A binder at this site had to cover a helical surface where oily side chains lie among charged groups and an exposed loop, burying the former without stranding the latter. The target was an RNA polymerase sigma-70 region 2 domain-containing protein from a marine sediment metagenome, and the binder was a 67-residue helical miniprotein. All structures and binding changes here were computed, not measured.

Target sequence: MEMNLIYHRAHHFSQTKGGCFEDLVQEGAVACLEAELSYDPTKHTKLSTWIWWSIERRMRVFCEREARTPHYFEEPPDLPDNRDVIEFLDFMDSIPHDVQVVYSLALLDPKEYAGRNPYECHRMMKETLRGIGWTIDRAHEAIQDAKYWINNTSPTLTRSVQTKATT

Starting binder: MSDSEEEFLAILNLLLLFSEDDDSEEEMRKALKTIAELYEAAGGRKFSEEDVDAIIEKAKEYKKKNR

In silico complex, binder last:
Amino acid sequence: MEMNLIYHRAHHFSQTKGGCFEDLVQEGAVACLEAELSYDPTKHTKLSTWIWWSIERRMRVFCEREARTPHYFEEPPDLPDNRDVIEFLDFMDSIPHDVQVVYSLALLDPKEYAGRNPYECHRMMKETLRGIGWTIDRAHEAIQDAKYWINNTSPTLTRSVQTKATT
Amino acid sequence: MSDSEEEFLAILNLLLLFSEDDDSEEEMRKALKTIAELYEAAGGRKFSEEDVDAIIEKAKEYKKKNR
């Protein structure tokens, strides 16, 4: 059970999309349980990646349905520890959603997409995205957008993670 | 084989996944720096300049299609 991830994502969505934190945690817990029950081990996707995916998608859909009241409450307090995880999630939320999804899959389970050439890597990623309900065209566009963002990412964006800074 | 060699291969595959076939070495280095910083932020190890150079060399081999 990915409770630390659920809490961090619920904090993020509540701060940026206006969803209720407790409702978001509940959505994440349901997503995790459903993902464990529906996981197909014959696919290339690891269970942990499938769980992360289910949590992210379910919270985002929840916030979209609740979008009529964004920003209606104060920010929840920060939770302790895992600063590297928080900085990672902050960066991921600064990029387009479909790109965030592609990066999250590739970064959390890189061996699942280890092909012998670029075409094989793309095929394996597209298979996973299809498995979560994406069309072929959406999956292809997301991978192309991920390529664009990697090649055009501002050093400031990535530097926020490495801000040991000066002082 | 060690865990650090597996991480090296994983970052190489991410570079191949997210770079264009016609990217210059300069473009690949920018992409790899971003990937390595994201990987470190996600809890992975920090890659040295030597690691970066080695990954770039491997990526150039893979993009020549006869590898």

Each design was compared with its parent, the best binder up to that point. Changed residues always belong to the binder, and the residues they touch belong to the target.

The first design changed Ala31 to Phe and Ala42 to Phe, both in helix 2. Ala31 had grazed the target's Ile150 and Asn151, while Ala42 had rested on Phe88. For this variant, predicted affinity declined, and no reliable bound structure emerged. One or both rigid rings may have been too bulky.

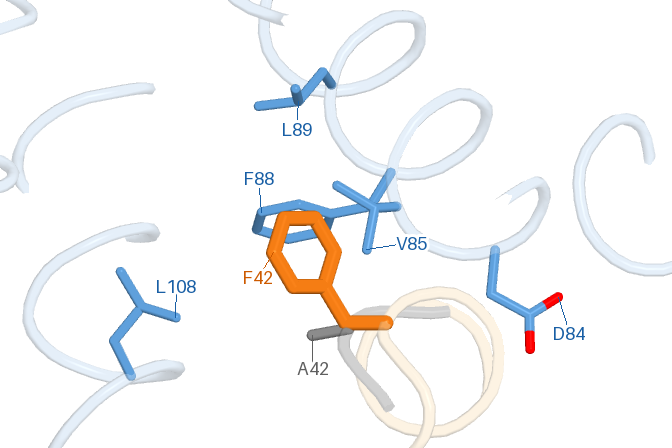
Ala42 to Phe near the target's Phe88 and Leu108, with the old side chain gray, the new one orange and target residues blue. Each close-up shows one of several predicted models, with close polar atoms joined by dashes; the discussion ignores those that don't recur across predictions.

Next came Glu40 to Tyr in helix 2 and Tyr62 to Trp in helix 3. Glu40 had made no lasting contact, and Tyr62 had only brushed Arg116. The predicted effect was favorable, and this became the parent. Tyr40 stayed clear of the target, but Trp62 lay against Pro118 and Tyr119. Its broad ring, well suited to stacking on proline, was the likelier contributor.

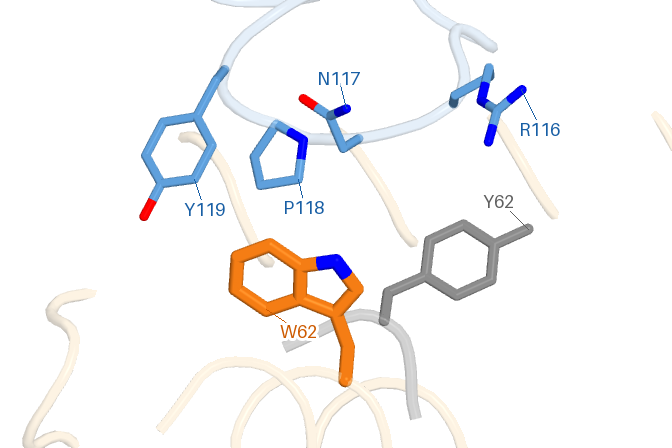
Tyr62 to Trp beside the target's Arg116, Pro118 and Tyr119.

Leu38 to Met was paired with Ala42 to Met. Leu38 had sat among the target's Phe88, Phe91, Tyr103 and Leu107, and Ala42 now touched Leu108. Incorporating both boosted predicted affinity, and they were carried forward. Met38 kept the same neighbors, while Met42 reached Phe88, Ser104, Leu107 and Leu108. Flexible methionine could plausibly fill space that alanine left empty and a stiff ring might not fit.

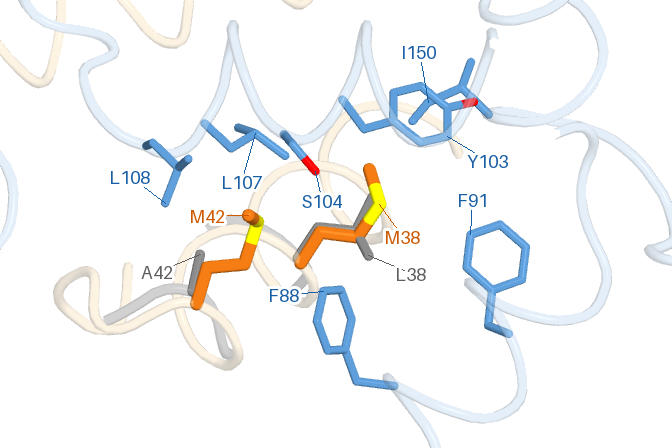
Leu38 to Met and Ala42 to Met among the target's Phe88, Phe91, Tyr103, Leu107 and Leu108.

Ala10 to Leu, in helix 1, came with Met38 to Ile. Ala10 had lain against Pro110 and Ala114, and Met38 in the largely aromatic patch around Phe91. Modelled binding suffered badly, leaving no dependable structure. Leucine may have crowded the proline, or isoleucine's branch near the backbone may have fitted the patch poorly.

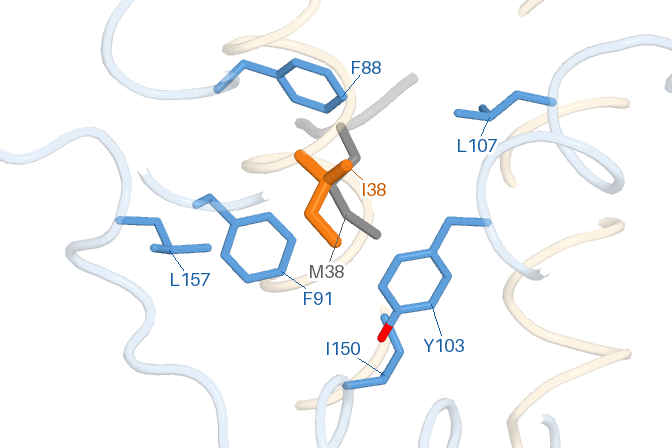
Met38 to Ile facing the target's Phe88, Phe91, Tyr103 and Leu107.

Another design changed Glu6 to Lys and Lys30 to Arg. Glu6 had touched the target's Lys111 and Ala114, and Lys30 had touched Asn151. With these changes, the binder was predicted to bind more tightly, and it became the parent. Lys6 kept Ala114, while Arg30 merely skimmed Asn151 and Leu157. These contacts did not explain the gain.

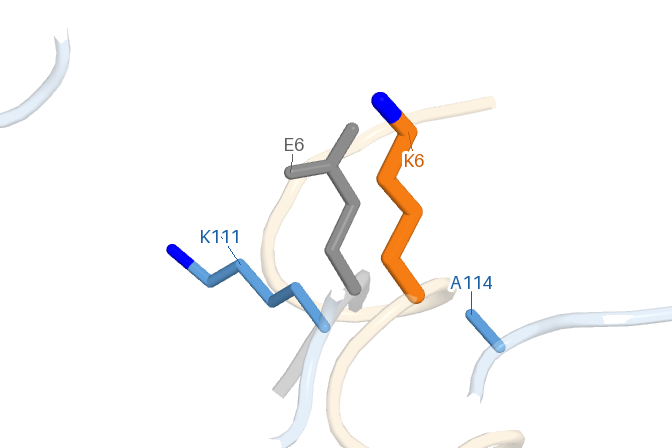
Glu6 to Lys near the target's Lys111 and Ala114.

Phe18 to Met was tried with Ala41 to Asp. Phe18, in helix 1, had nestled among Val102, Tyr103, Ala106, Ala146 and Ile150, and Ala41 had faced Phe88. For this pair, computed affinity fell sharply, and the binder could not be placed reliably. Losing a ring from an oily pocket and pressing a charge against an aromatic face could each have been costly.

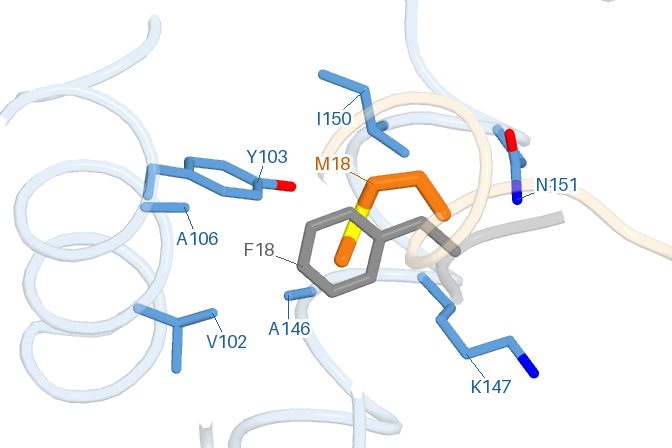
Phe18 to Met among the target's Val102, Tyr103, Ala146 and Ile150.

The following design combined Phe18 to Tyr, in that same pocket, with Leu16 to Gln, where leucine had covered Pro118. The predicted effect was strongly unfavorable, with no trustworthy complex. Both changes put polar groups against nonpolar surface, probably shedding water without finding hydrogen-bond partners.

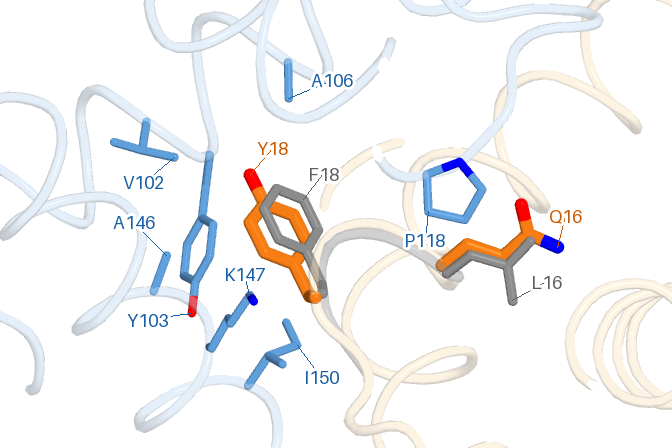
Phe18 to Tyr and Leu16 to Gln, with the target's Val102, Tyr103, Pro118 and Ile150.

Leu9 to Asp and Leu14 to Phe both altered helix 1. Leu9 had touched Ala114, and Leu14 had touched Ala106 and Tyr113. Incorporating them raised predicted affinity, giving a new parent. Asp9 hydrogen-bonded to the backbone of the target's Gly115, and Phe14 added Leu107, Pro110 and Met125 to its neighbors. The binder's Asn13 switched its hydrogen bond from Gly115 to the Arg116 backbone. Better polar pairing along the loop, fuller packing, or both could have helped.

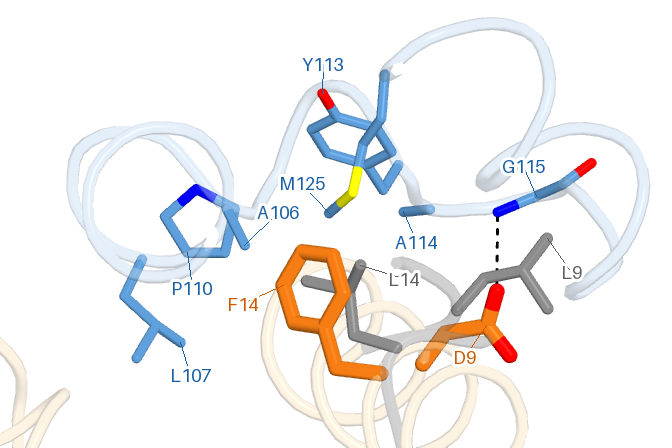
Leu14 to Phe and Leu9 to Asp, with the target's Ala106, Pro110, Tyr113, Gly115 and Met125.

Ile11 to Lys accompanied Met38 to Gln. Ile11 had just reached Leu107, whereas Met38 had been surrounded by it, Phe88, Phe91 and Tyr103. Here predicted binding suffered greatly, and no convincing complex formed. Glutamine resembles methionine in length, but its amide was probably ill suited to that oily patch. The lysine may also have contributed.

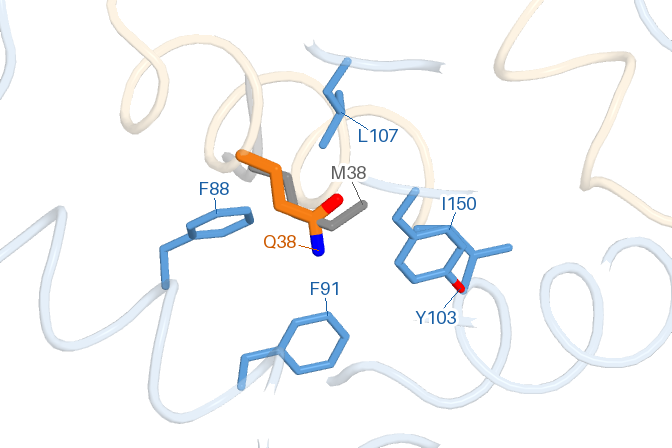
Met38 to Gln facing the target's Phe88, Phe91, Tyr103 and Leu107.

Ile35 to Leu and Ala41 to Leu changed helix 2 residues that had touched Ile150 and Phe88, respectively. With both, the binder appeared in the model to bind about as tightly, so the parent stayed. Leu35 kept Ile150, and Leu41 extended to Pro80, Asp84 and Val85. However, the binder's Phe18 lost Ile150 and its Met38 lost Phe91, perhaps cancelling any gain.

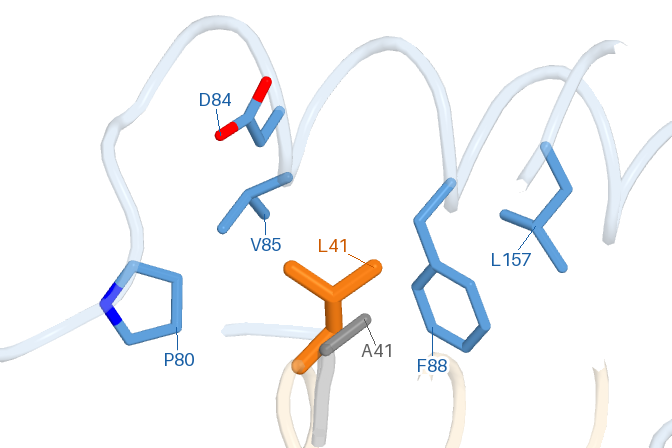
Ala41 to Leu beside the target's Pro80, Asp84, Val85 and Phe88.

Then came Phe14 to Ile and Tyr40 to Arg. Phe14 had spanned the surface from Ala106 to Met125, while Tyr40 had grazed Pro80 and Asp84. For this variant, predicted affinity held roughly steady, and neither change was kept. Ile14 retained its neighbors except Met125. Arg40 formed a salt bridge with Asp78 and a hydrogen bond to the Leu79 backbone. These may have offset the lost packing, or neither may have mattered much.

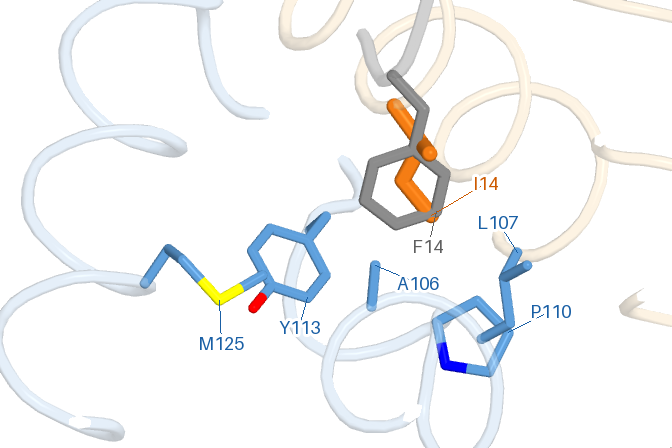
Phe14 to Ile among the target's Ala106, Leu107, Pro110, Tyr113 and Met125.

Asp9 to Val was joined by Leu16 to Tyr. Asp9 had touched Ala114 and bonded to Gly115, and Leu16 had rested on Pro118. The computed effect was heavily unfavorable. Val9 and Tyr16 still met Ala114 and Pro118, but the Gly115 bond vanished, as did the bond from the binder's Asn13 to Arg116. A weakened hold on the target's loop was a plausible cause.

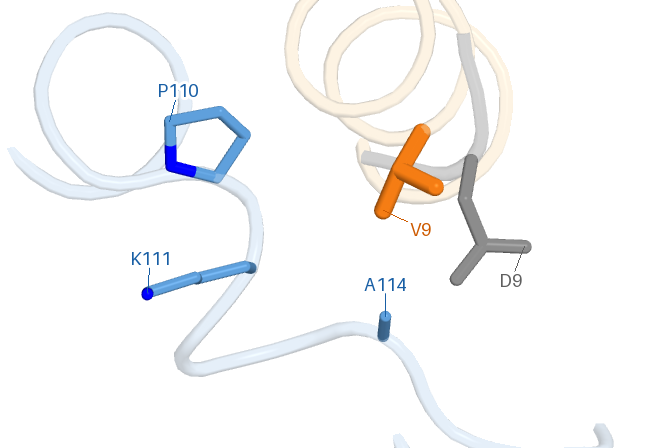
Asp9 to Val near the target's Pro110, Lys111 and Ala114.

Met1 to Ile, at the binder's tip, came with Ala41 to Gly. Met1 had brushed Ala114 and Gly115, and Ala41 had leaned on Phe88. Incorporating these reduced predicted affinity. Ile1 made no lasting contact, Gly41 scarcely reached Phe88, and the binder's Ala31 and Ile35 lost Ile150. Glycine may have loosened helix 2 as well as removing a useful methyl group.

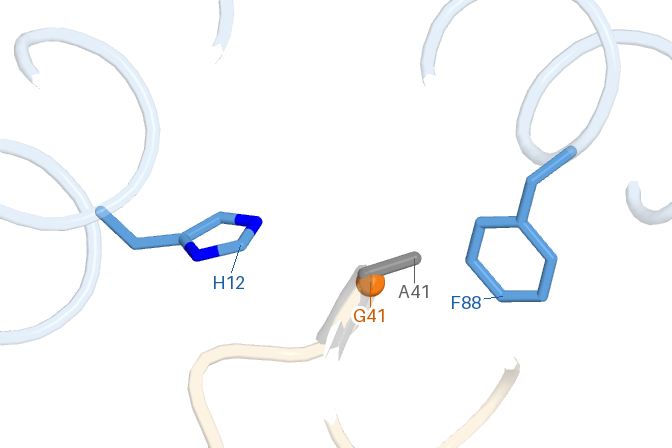
Ala41 to Gly opposite the target's Phe88.

Ile11 to Ala and Leu17 to Ala trimmed helix 1. Ile11 had skimmed Leu107, and Leu17 had lain against His122 and Met125. On this pairing, modelled binding suffered severely. Ala11 lost touch with the target. Ala17 met Pro118 and made a backbone hydrogen bond to His122, but no longer reached Met125. The binder's Phe14 and Met38 also lost contacts, suggesting that the larger side chains had supported the surrounding fit.

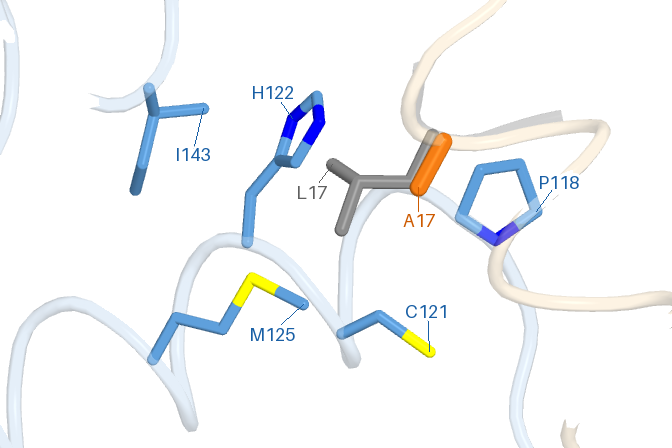
Leu17 to Ala near the target's Pro118, His122 and Met125.

Ala10 to Lys was combined with Asn13 to Leu. Ala10 had sat against Pro110 and Tyr113, while Asn13 had hydrogen-bonded to the backbones of Tyr113 and Arg116. With these, the binder was expected to bind far less tightly, and its position became uncertain. Leucine's side chain could not make those bonds, and lysine probably lacked room.

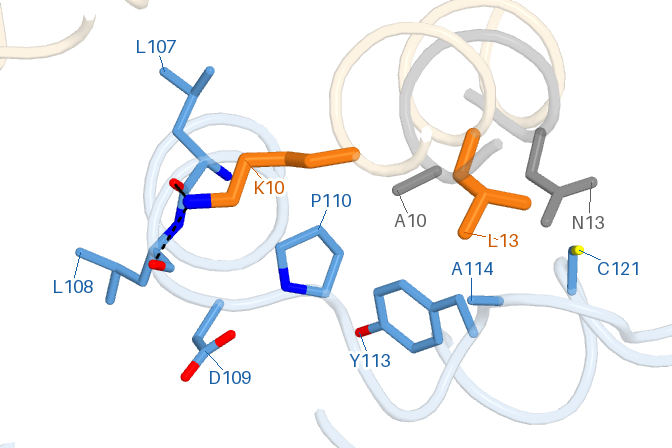
Asn13 to Leu and Ala10 to Lys, with the target's Pro110, Tyr113, Ala114 and Cys121.

Ala10 to Leu returned, again opposite Pro110 and Tyr113, this time with Arg67 to Lys at a terminus that had made no lasting contact. For this variant, predicted affinity dropped steeply. Leu10 kept both neighbors, but the binder's Asp3 and Lys6 lost Lys111, and its Phe14 lost Pro110. With Lys67 still clear of the target, the likeliest reading was that extra bulk at position 10 displaced helix 1.

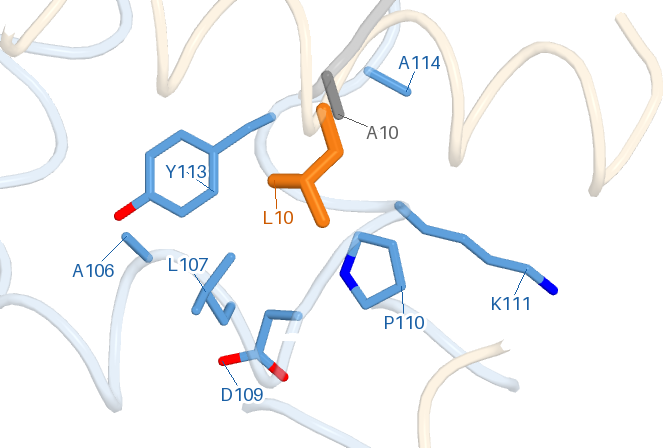
Ala10 to Leu beside the target's Pro110, Lys111 and Tyr113.

Asp9 to Glu was paired with Ala31 to Glu. Asp9 had contacted Ala114 and Gly115, and Ala31 had touched Ile150. The predicted effect was unfavorable. Glu9 kept the Gly115 hydrogen bond but lost Ala114. Glu31 met Ile150 and Asn151, while the binder's Ile35 lost Ile150. A larger, charged residue may have disturbed that nonpolar contact, though either change could have been responsible.

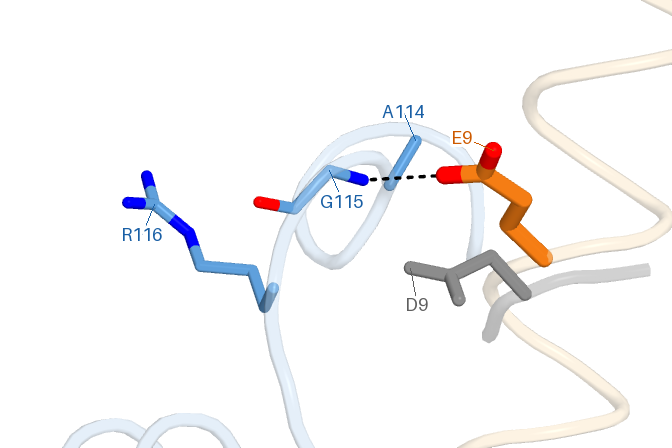
Asp9 to Glu beside the target's Ala114, Gly115 and Arg116.

The best design overall was therefore the one that introduced Asp9 and Phe14, having inherited Lys6, Arg30, Met38, Tyr40, Met42 and Trp62. It was predicted to bind far better than the starting binder, with a confidently modelled interface.

Final binder: MSDSEKEFDAILNFLLLFSEDDDSEEEMRRALKTIAEMYYAMGGRKFSEEDVDAIIEKAKEWKKKNR

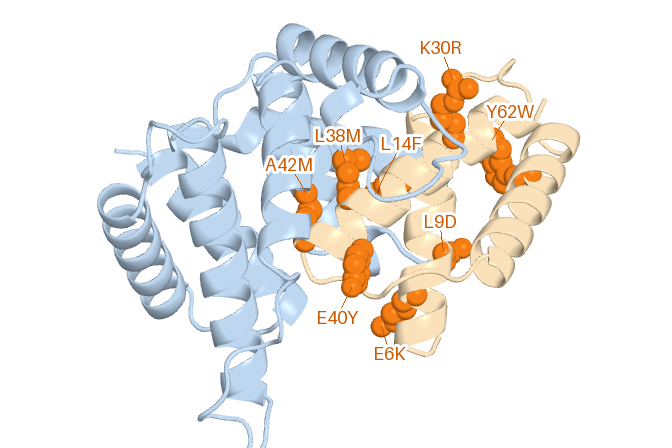
The final complex, with the target pale blue, the binder pale orange and side chains that differ from the start as orange spheres.

The predictions favored nonpolar coverage of this target's helices, although paired changes left individual contributions uncertain. On binder helix 1, that meant Phe18 in the pocket by the target's Val102 and Ile150, a sizeable hydrophobic residue at 14, and leucines at 16 and 17 over Pro118 and Met125. On helix 2, it meant flexible methionines at 38 and 42 against the target's Phe88 and Leu107, with alanine or leucine at 41. From helix 3, Trp62 covered Pro118 and Tyr119.

Along the target's loop, the predictions favored short polar side chains, the binder's Asp9 and Asn13, bonding to backbone. They also favored keeping alanine at binder positions 10 and 31. The things to avoid were bulk at 10, polar groups at 18, 38 or 41, isoleucine at 38, and trimming 17 or 41, all of which appeared only in designs predicted to bind less well.